The target is a Streptomyces protein of the nuclear transport factor 2 family. Its site spans a largely hydrophobic helical surface and a neighboring strand, with charged residues around the edges.

Target sequence: MGRNTETLQRFLALIESGAIEEALRLMDPEVVIHEAESLPYSGDFHGPEGFIRLAETVFGLATLSLSDVRLLEDGDTVISRSKAKFTARATGRVLETEVVELYTFRDARIIEIDAFYKDTHAVVEILRP

Starting binder, a 117-residue nanobody: QVQLQESGGGLVQAGGSLRLSCKASGITLSRFVTTWYRQAPGKERELVALITIFGGIKTVDSVKGRFTISRDNVQNTVYLEMNNLKPEDTAVYYCNADGFLTDPDYWGQGTQVTVSS

Computed backbone of the complex, before any changes:
């Protein structure tokens, strides 16, 4: 298991446990997170503070759980493929879908996260009021 | 064993105030999104207010300015302060806690709020 894969596993475990400040320390201060253009949380989020803004927006709209997480490391990139379950807070409607995220590392810290959804349209529709 | 216990409900006249509490054991609420829901007879359960693990707050428009959610990490308790209560606020109020990126959530048993005209 590569160093970057171990770091990503630790990051995801910290996020899952709610240890957010510790998780942020695994990010480069210049990290950028890219989200799909159609989403209510679309765009680029800069720095650990940008990650917090993104997480707050998503939390306000839905619960989100990940399962069946599979990691593939290639050089400085770790690819995460997972099942994602969204539960819309306004309606209680549930969407089960898949997400791929590309984590790029520099000096064992996350410098870029690029998020891809199997069905971005479905995510937009489940989050619609 | 995880347990959420709501308290503070009761009968109140329109225009009155109540403070609901949701005390947790077996989990630390600051690591969960805590949500107050309510369900009136014959209606679907609806979100009222939530507080995230980051302390971010969301309140639905129908109670905005009247209801305030807060969290006391020392007491491991989330509160819903309800002011200027109206008969349409009559419902069973439920506390829910859910973790970021995890299944499932935890529910309390509910506390009745009745607002008489």
């Amino acid at each position: 298991m590569g160093r970057n894969t171990e770091t990503l596993q630790r990051f995801l475990a910290l996020i899952e446990s709610g240890a957010i400040e510790e998780a942020l320390r695994l990010m480069d201060p210049e990290v950028v997170i890219h989200e799909a253009e159609s989403l209510p949380y679309s765009g680029d989020f800069h720095g650990p503070e940008g990650f917090i803004r993104l997480a707050e927006t998503v939390f306000g709209l839905a619960t989100l759980s990940l399962s069946d997480v599979r990691l593939l490391e290639d050089g400085d990139t770790v690819i995460s493929r997972s099942k994602a379950k969204f539960t819309a807070r306004a309606t209680g409607r549930v969407l089960e879908t898949e997400v791929v995220e590309l984590y790029t590392f520099r000096d064992a810290r996350i410098i870029e996260i690029d998020a891809f959804y199997k069905d971005t349209h479905a995510v937009v529709e489940i989050l619609r009021p | 064993q995880v347990q959420l216990q709501e308290s503070g409900g009761g009968l109140v006249q329109a225009g009155g105030s109540l403070r609901l509490s949701c005390k947790a054991s077996g989990i630390t609420l600051s690591r969960f999104v805590t949500t107050w829901y309510r369900q009136a007879p014959g209606k679907e359960r609806e979100l009222v207010a939530l507080i995230t693990i980051f302390g971010g707050i969301k309140t639905v428009d129908s109670v905005k300015g009247r209801f305030t959610i807060s969290r006391d990490n020392v007491q491991n308790t989330v509160y819903l302060e309800m002011n200027n209560l109206k008969p349409e606020d009559t419902a069973v109020y439920y506390c829910n806690a859910d973790g970021f990126l995890t299944d499932p959530d935890y529910w309390g048993q509910g506390t009745q709020v009745t607002v008489s005209s």

None of these nanobodies was made or assayed, so structures and outcomes alike are computed. Numbering runs sequentially along each chain, without an antibody scheme.

In the starting model, the binder's CDR2 set F54 against the target's helices, while CDR3 placed F100 against target I15 and F59 and paired the backbone of L101 with the strand. Binder D98 and D103 formed salt bridges with target R89 and K85, respectively. All mutations below are in the binder.

## Design 1: L50V/G99N

Predicted affinity after L50V/G99N was reduced. L50 in CDR2 had rested against target R89, and G99 in CDR3 had grazed target L64. Shorter valine may have reached R89 less well, but the variant had no reliable pose to check. The starting nanobody remained the current lead.

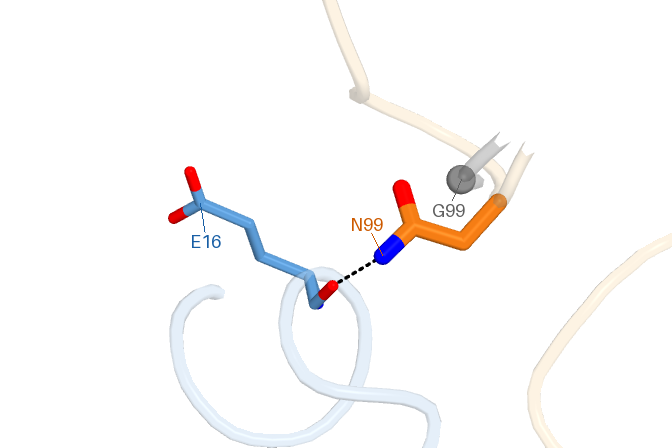
G99N near target E16, with the old side chain gray, the new one orange and target residues blue, as in all the close-ups. Here and below, any dashes link polar atoms that lie close in one sampled model; a bond that most other predictions lack is treated as absent in the text.

## Design 2: V33T/F100A

Checked in silico, V33T/F100A looked like an upgrade. In CDR1, V33 had touched target F59, whereas the more polar threonine only brushed target R89. In CDR3, alanine kept phenylalanine's contacts with target I15 and F59, suggesting the ring was dispensable. These contacts don't explain the gain, and neither mutation can take sole credit. Both were carried forward.

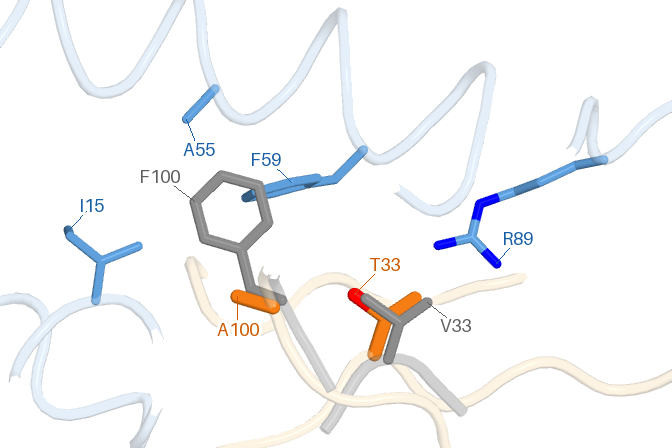
V33T and F100A with target I15, A55, F59 and R89.

## Design 3: F54V/L101G

The predicted effect of F54V/L101G was strongly unfavorable for binding. F54 had nestled among target I20, I52, A55, E56 and F59, while L101 lay against target I15, L64 and L66. Shrinking both probably removed much of the hydrophobic contact, though no dependable complex emerged. Neither mutation was kept.

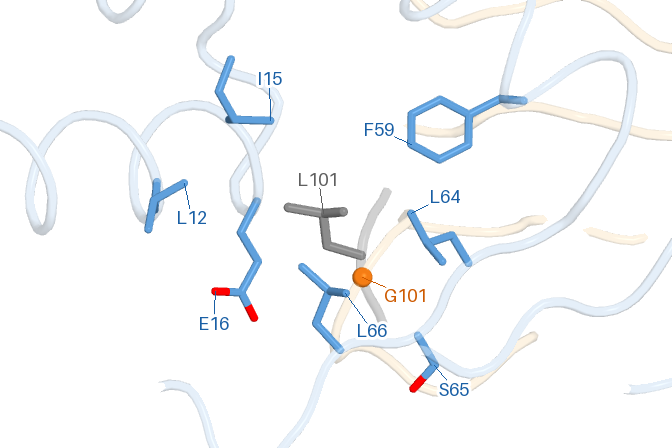
L101G with target L12, I15, F59, L64 and L66.

## Design 4: L50R/A100F

Computed affinity after L50R/A100F was sharply reduced, and the pair was dropped. The variant could not be placed with confidence, but arginine at position 50 would put a positive charge beside target R89, making repulsion plausible. A100F restored a ring that the starting design had accommodated against target I15 and F59, so its share is unclear.

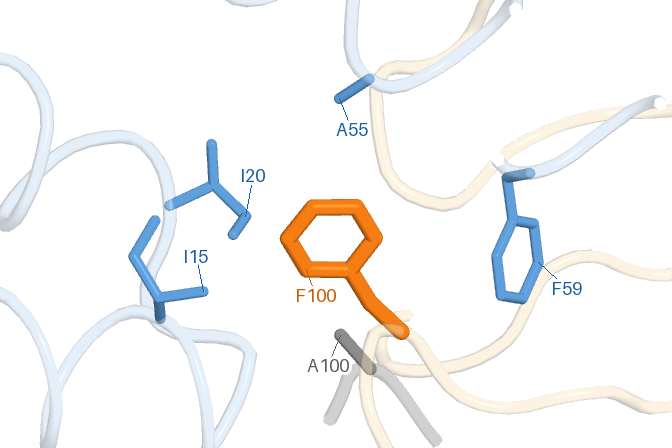
A100F with target I15, I20, A55 and F59.

## Design 5: L101R/D103L

In silico, L101R/D103L looked like a major downgrade. L101 had occupied a hydrophobic patch, while D103 hydrogen-bonded to target S65 and paired with target K85. The mutations put charge in the greasy spot and removed it from the polar one, probably a mismatch at both, although the new pose was uncertain. The current lead stood.

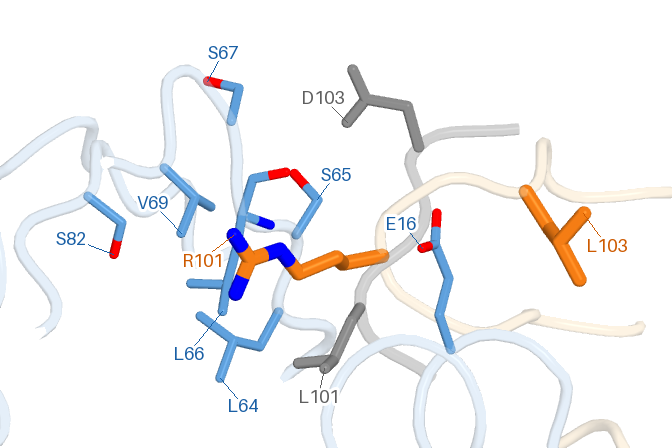
L101R and D103L laid onto the earlier design's pose, near target E16, L64, S65 and L66.

## Design 6: R31Q/G56H

R31Q/G56H was modelled as very unfavorable for binding and was discarded. R31 in CDR1 had lain against target S17 and G18, and the backbone of binder G56 had hydrogen-bonded to target E56. Glutamine loses arginine's reach and charge, and histidine might disturb the CDR2 turn. With no trustworthy pose, either could be responsible.

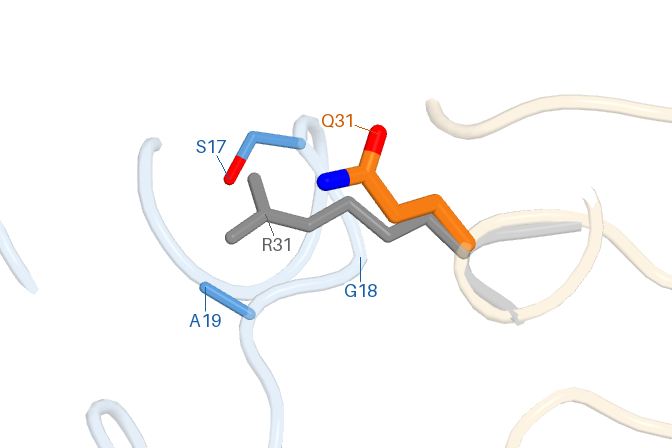
R31Q laid onto the earlier design's pose, beside target S17, G18 and A19.

## Design 7: R31D/G55N

Predicted affinity after R31D/G55N fell steeply, so the current lead stayed. Binder G55 had only skimmed target E56. R31 had sat at the end of a target helix, where exposed carbonyls generally suit a positive side chain better than aspartate. That may explain the loss, but the variant gave no convincing structure.

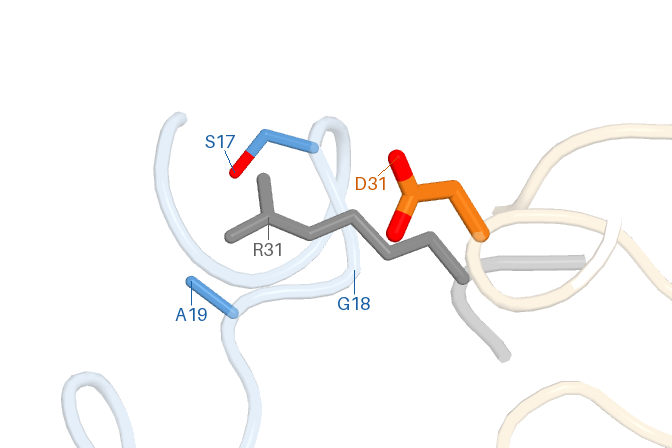
R31D beside target S17, G18 and A19.

## Design 8: R31G/F54I

Checked computationally, R31G/F54I looked like a large downgrade and was left behind. Glycine removed the side chain that had met target S17 and G18, and branched isoleucine may have fitted the helical surface less well than F54's flat ring. The new contacts could not be established.

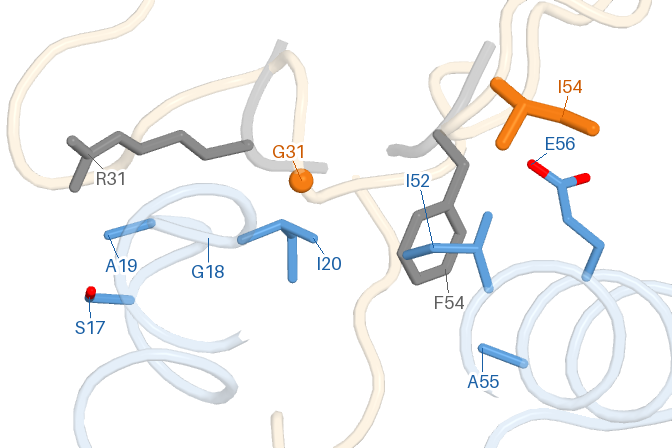
R31G and F54I with target S17, G18, I20, I52, A55 and E56.

## Design 9: F54Y/D103L

The computed effect of F54Y/D103L was strongly unfavorable for binding. Tyrosine added a hydroxyl to a ring in mostly nonpolar surroundings, while leucine again removed the carboxylate that had engaged target S65 and K85. No reliable pose emerged, and D103L, though now twice suspect, had not been tried alone. Neither mutation was retained.

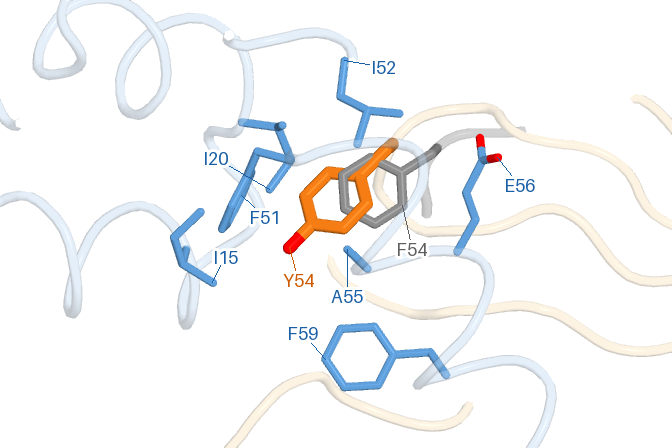
F54Y among target I15, I20, F51, I52, A55, E56 and F59.

## Design 10: F32L/T102S

Predicted affinity after F32L/T102S was essentially unchanged. Position 32 in CDR1 made no consistent target contact with either side chain. In CDR3, serine leaned on target E16 as threonine had, suggesting the methyl group mattered little. The current lead was kept without either mutation.

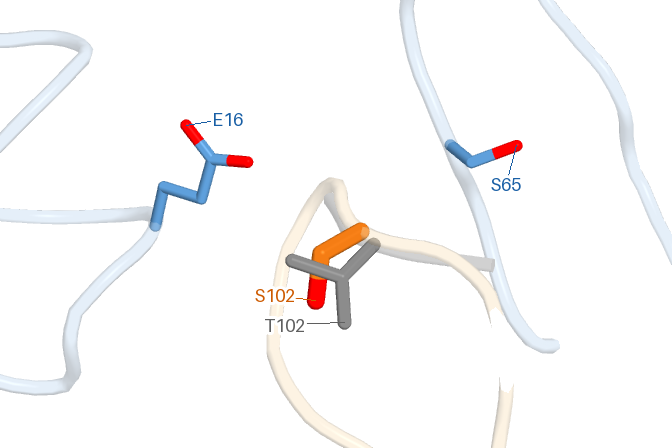
T102S with target E16 and S65.

## Design 11: L50N/F54N

In silico, L50N/F54N came out as a severe downgrade and was set aside. Two hydrophobic CDR2 residues became small amides, probably weakening both L50's contact with target R89 and F54's fit against the helices. The model offered no credible replacement contacts.

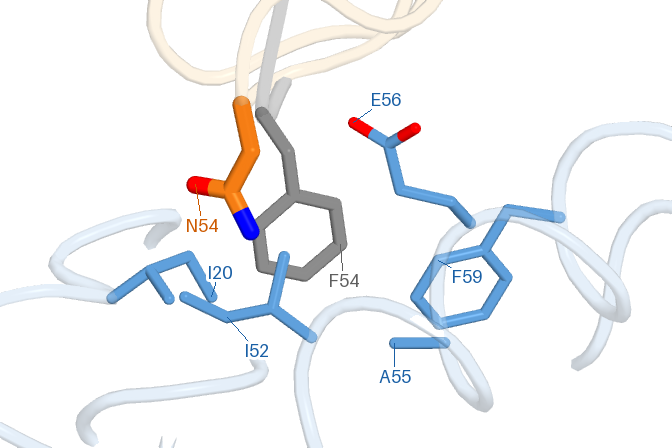
F54N laid onto the earlier design's pose, with target I20, I52, A55, E56 and F59.

## Design 12: G56Y/A100W

The predicted effect of G56Y/A100W was about neutral for binding. Tryptophan kept alanine's contacts with target I15 and F59 and also reached target I20, F51 and A55. Tyrosine rested against target E56 in place of glycine's backbone hydrogen bond. Meanwhile, binder F54 lost target A55 and F59, and binder K58 lost its hydrogen bond to target G60. Tryptophan seems to have taken over surface that F54 already covered, with gains and losses cancelling. Neither mutation was carried forward.

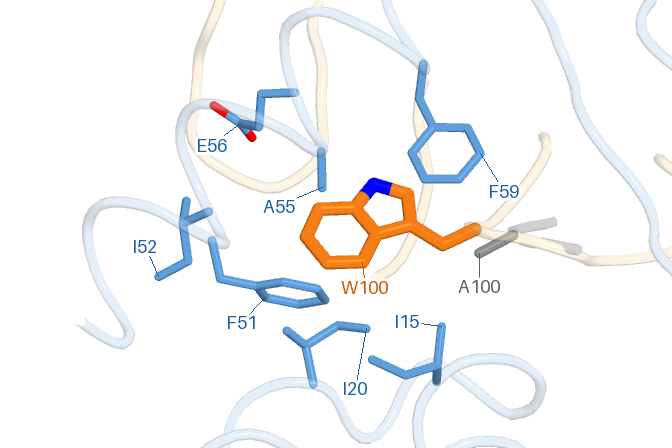
A100W among target I15, I20, F51, A55 and F59.

## Design 13: T33Q/L50Y

Modelled affinity after T33Q/L50Y was greatly reduced, and the current lead held. T33 had grazed target R89 and L50 had pressed against it, so enlarging both may have crowded that arginine. The pose was too uncertain to confirm this.

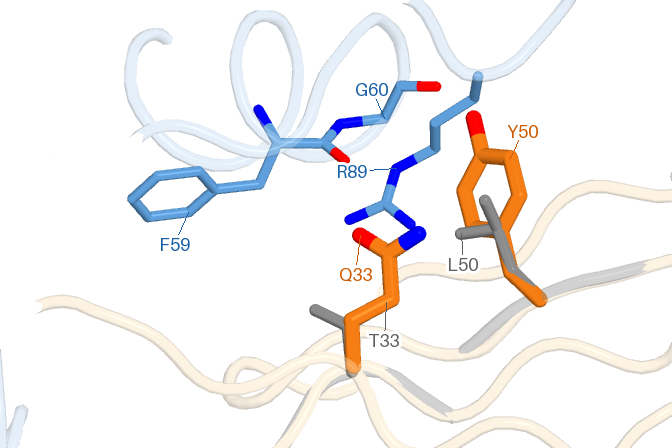
T33Q and L50Y laid onto the earlier design's pose, near target F59, G60 and R89.

## Design 14: G99R/T102K

Checked in silico, G99R/T102K looked like an upgrade. G99 had made no steady contact in the current lead, but arginine reached target E16. Lysine preserved threonine's contact with that glutamate and added a salt bridge. Elsewhere, binder T35 gained a hydrogen bond to target R89, and binder L50 met target G60. Positive charge around E16 is a plausible reason for the gain, and the two mutations entered the current lead together.

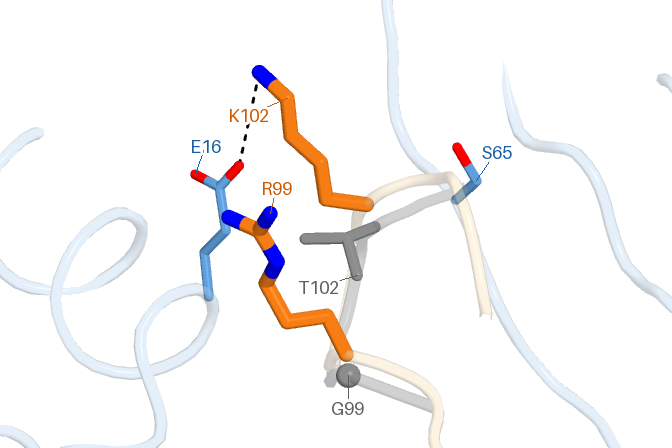
G99R and T102K with target E16 and S65.

## Design 15: K102H/D103Q

K102H/D103Q was predicted to be highly unfavorable for binding. K102 and D103 had formed salt bridges with target E16 and K85, respectively. Mostly neutral histidine and uncharged glutamine would probably sustain neither, although no clear pose was obtained. Both mutations were dropped.

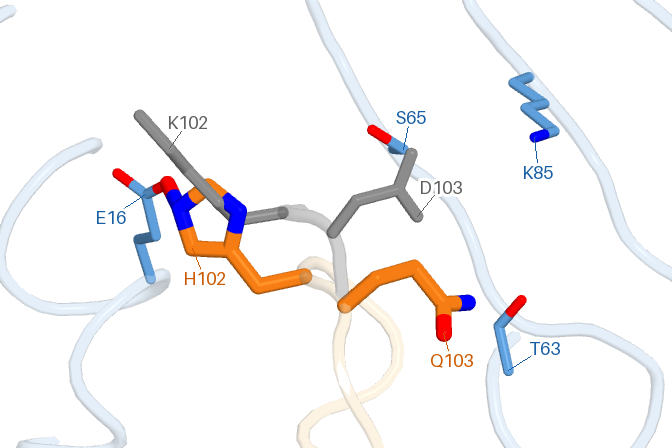
K102H and D103Q with target E16, T63, S65 and K85.

## Design 16: I53V/D103E

Predicted affinity after I53V/D103E was greatly improved. In CDR2, valine kept isoleucine's contact with target I20 and added target G18. Glutamate preserved the salt bridge to target K85 and lay against target S65 instead of hydrogen-bonding to it. Binder F54 also traded target E56 for the hydrophobic I15. A smaller residue at 53 and a longer acid at 103 may have let the loops settle better, but their contributions cannot be separated. This became the current lead.

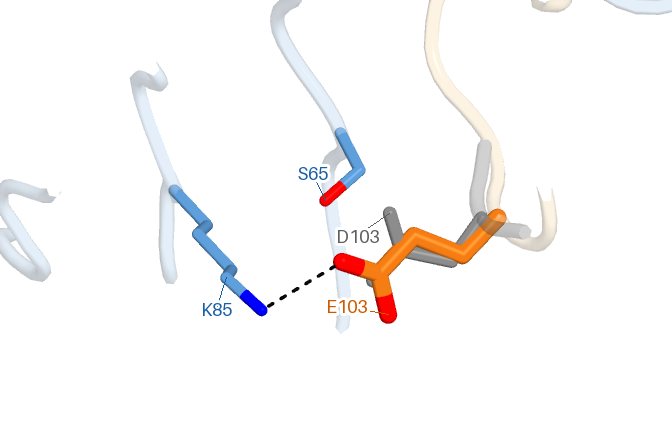
D103E with target S65 and K85.

## Design 17: T52L/D98G

Checked computationally, T52L/D98G looked like a major downgrade and was not kept. Binder T52 had made only glancing contact with target E56, F59 and G60, while D98 had touched target T63 and formed a salt bridge with target R89. Losing that charge pair is a likely cost, and leucine may have crowded CDR2, but the variant's placement was unresolved.

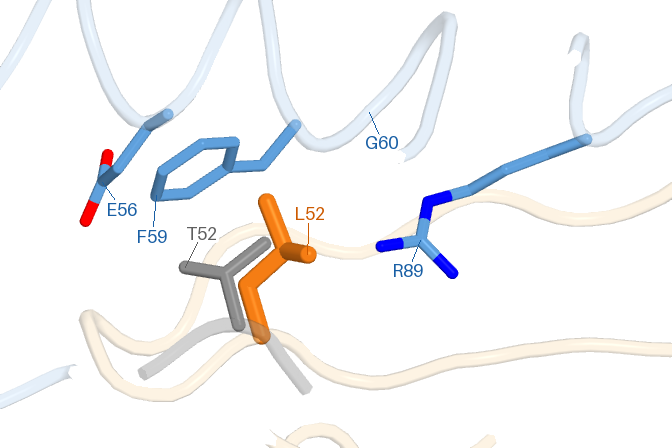
T52L with target E56, F59, G60 and R89.

## What the predictions favor

The best overall was design 16, carrying V33T/I53V/G99R/F100A/T102K/D103E. It had a confidently modelled interface and was predicted to bind far better than the start.

Final sequence: QVQLQESGGGLVQAGGSLRLSCKASGITLSRFTTTWYRQAPGKERELVALITVFGGIKTVDSVKGRFTISRDNVQNTVYLEMNNLKPEDTAVYYCNADRALKEPDYWGQGTQVTVSS

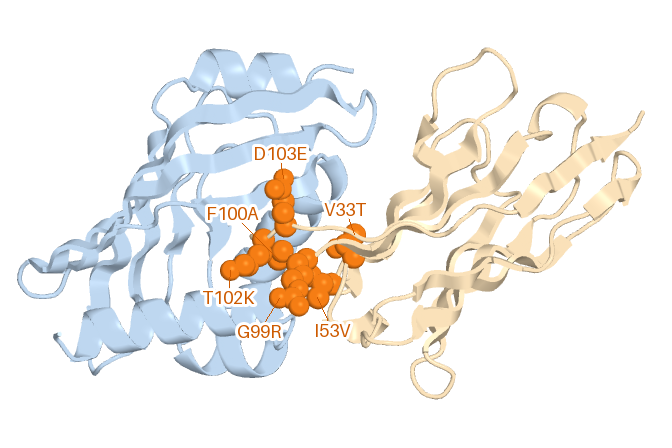
The whole final complex, with the target pale blue, the binder pale orange and side chains that differ from the start as orange spheres.

Because mutations came in pairs, preferences at single positions are inferences. The predictions favor a hydrophobic center, with binder F54 against target I15, I20, I52, A55 and F59, a compact V53 beside it, and L101 filling the neighboring patch while its backbone pairs with target L64 and L66. Alanine is enough at binder position 100, where tryptophan was accommodated without a net gain.

Around that center, they favor complementary charges: binder D98 for target R89, K102 (introduced with R99) for target E16, and an acid at 103, glutamate in the best design, for target K85. They also favor keeping binder R31 beside target S17 and G18, and binder L50 against target R89.

The changes to avoid are replacing binder R31, L50, F54 or L101 and neutralizing the CDR3 salt bridges. Every design that did so was predicted to bind worse, even when the substitution looked conservative.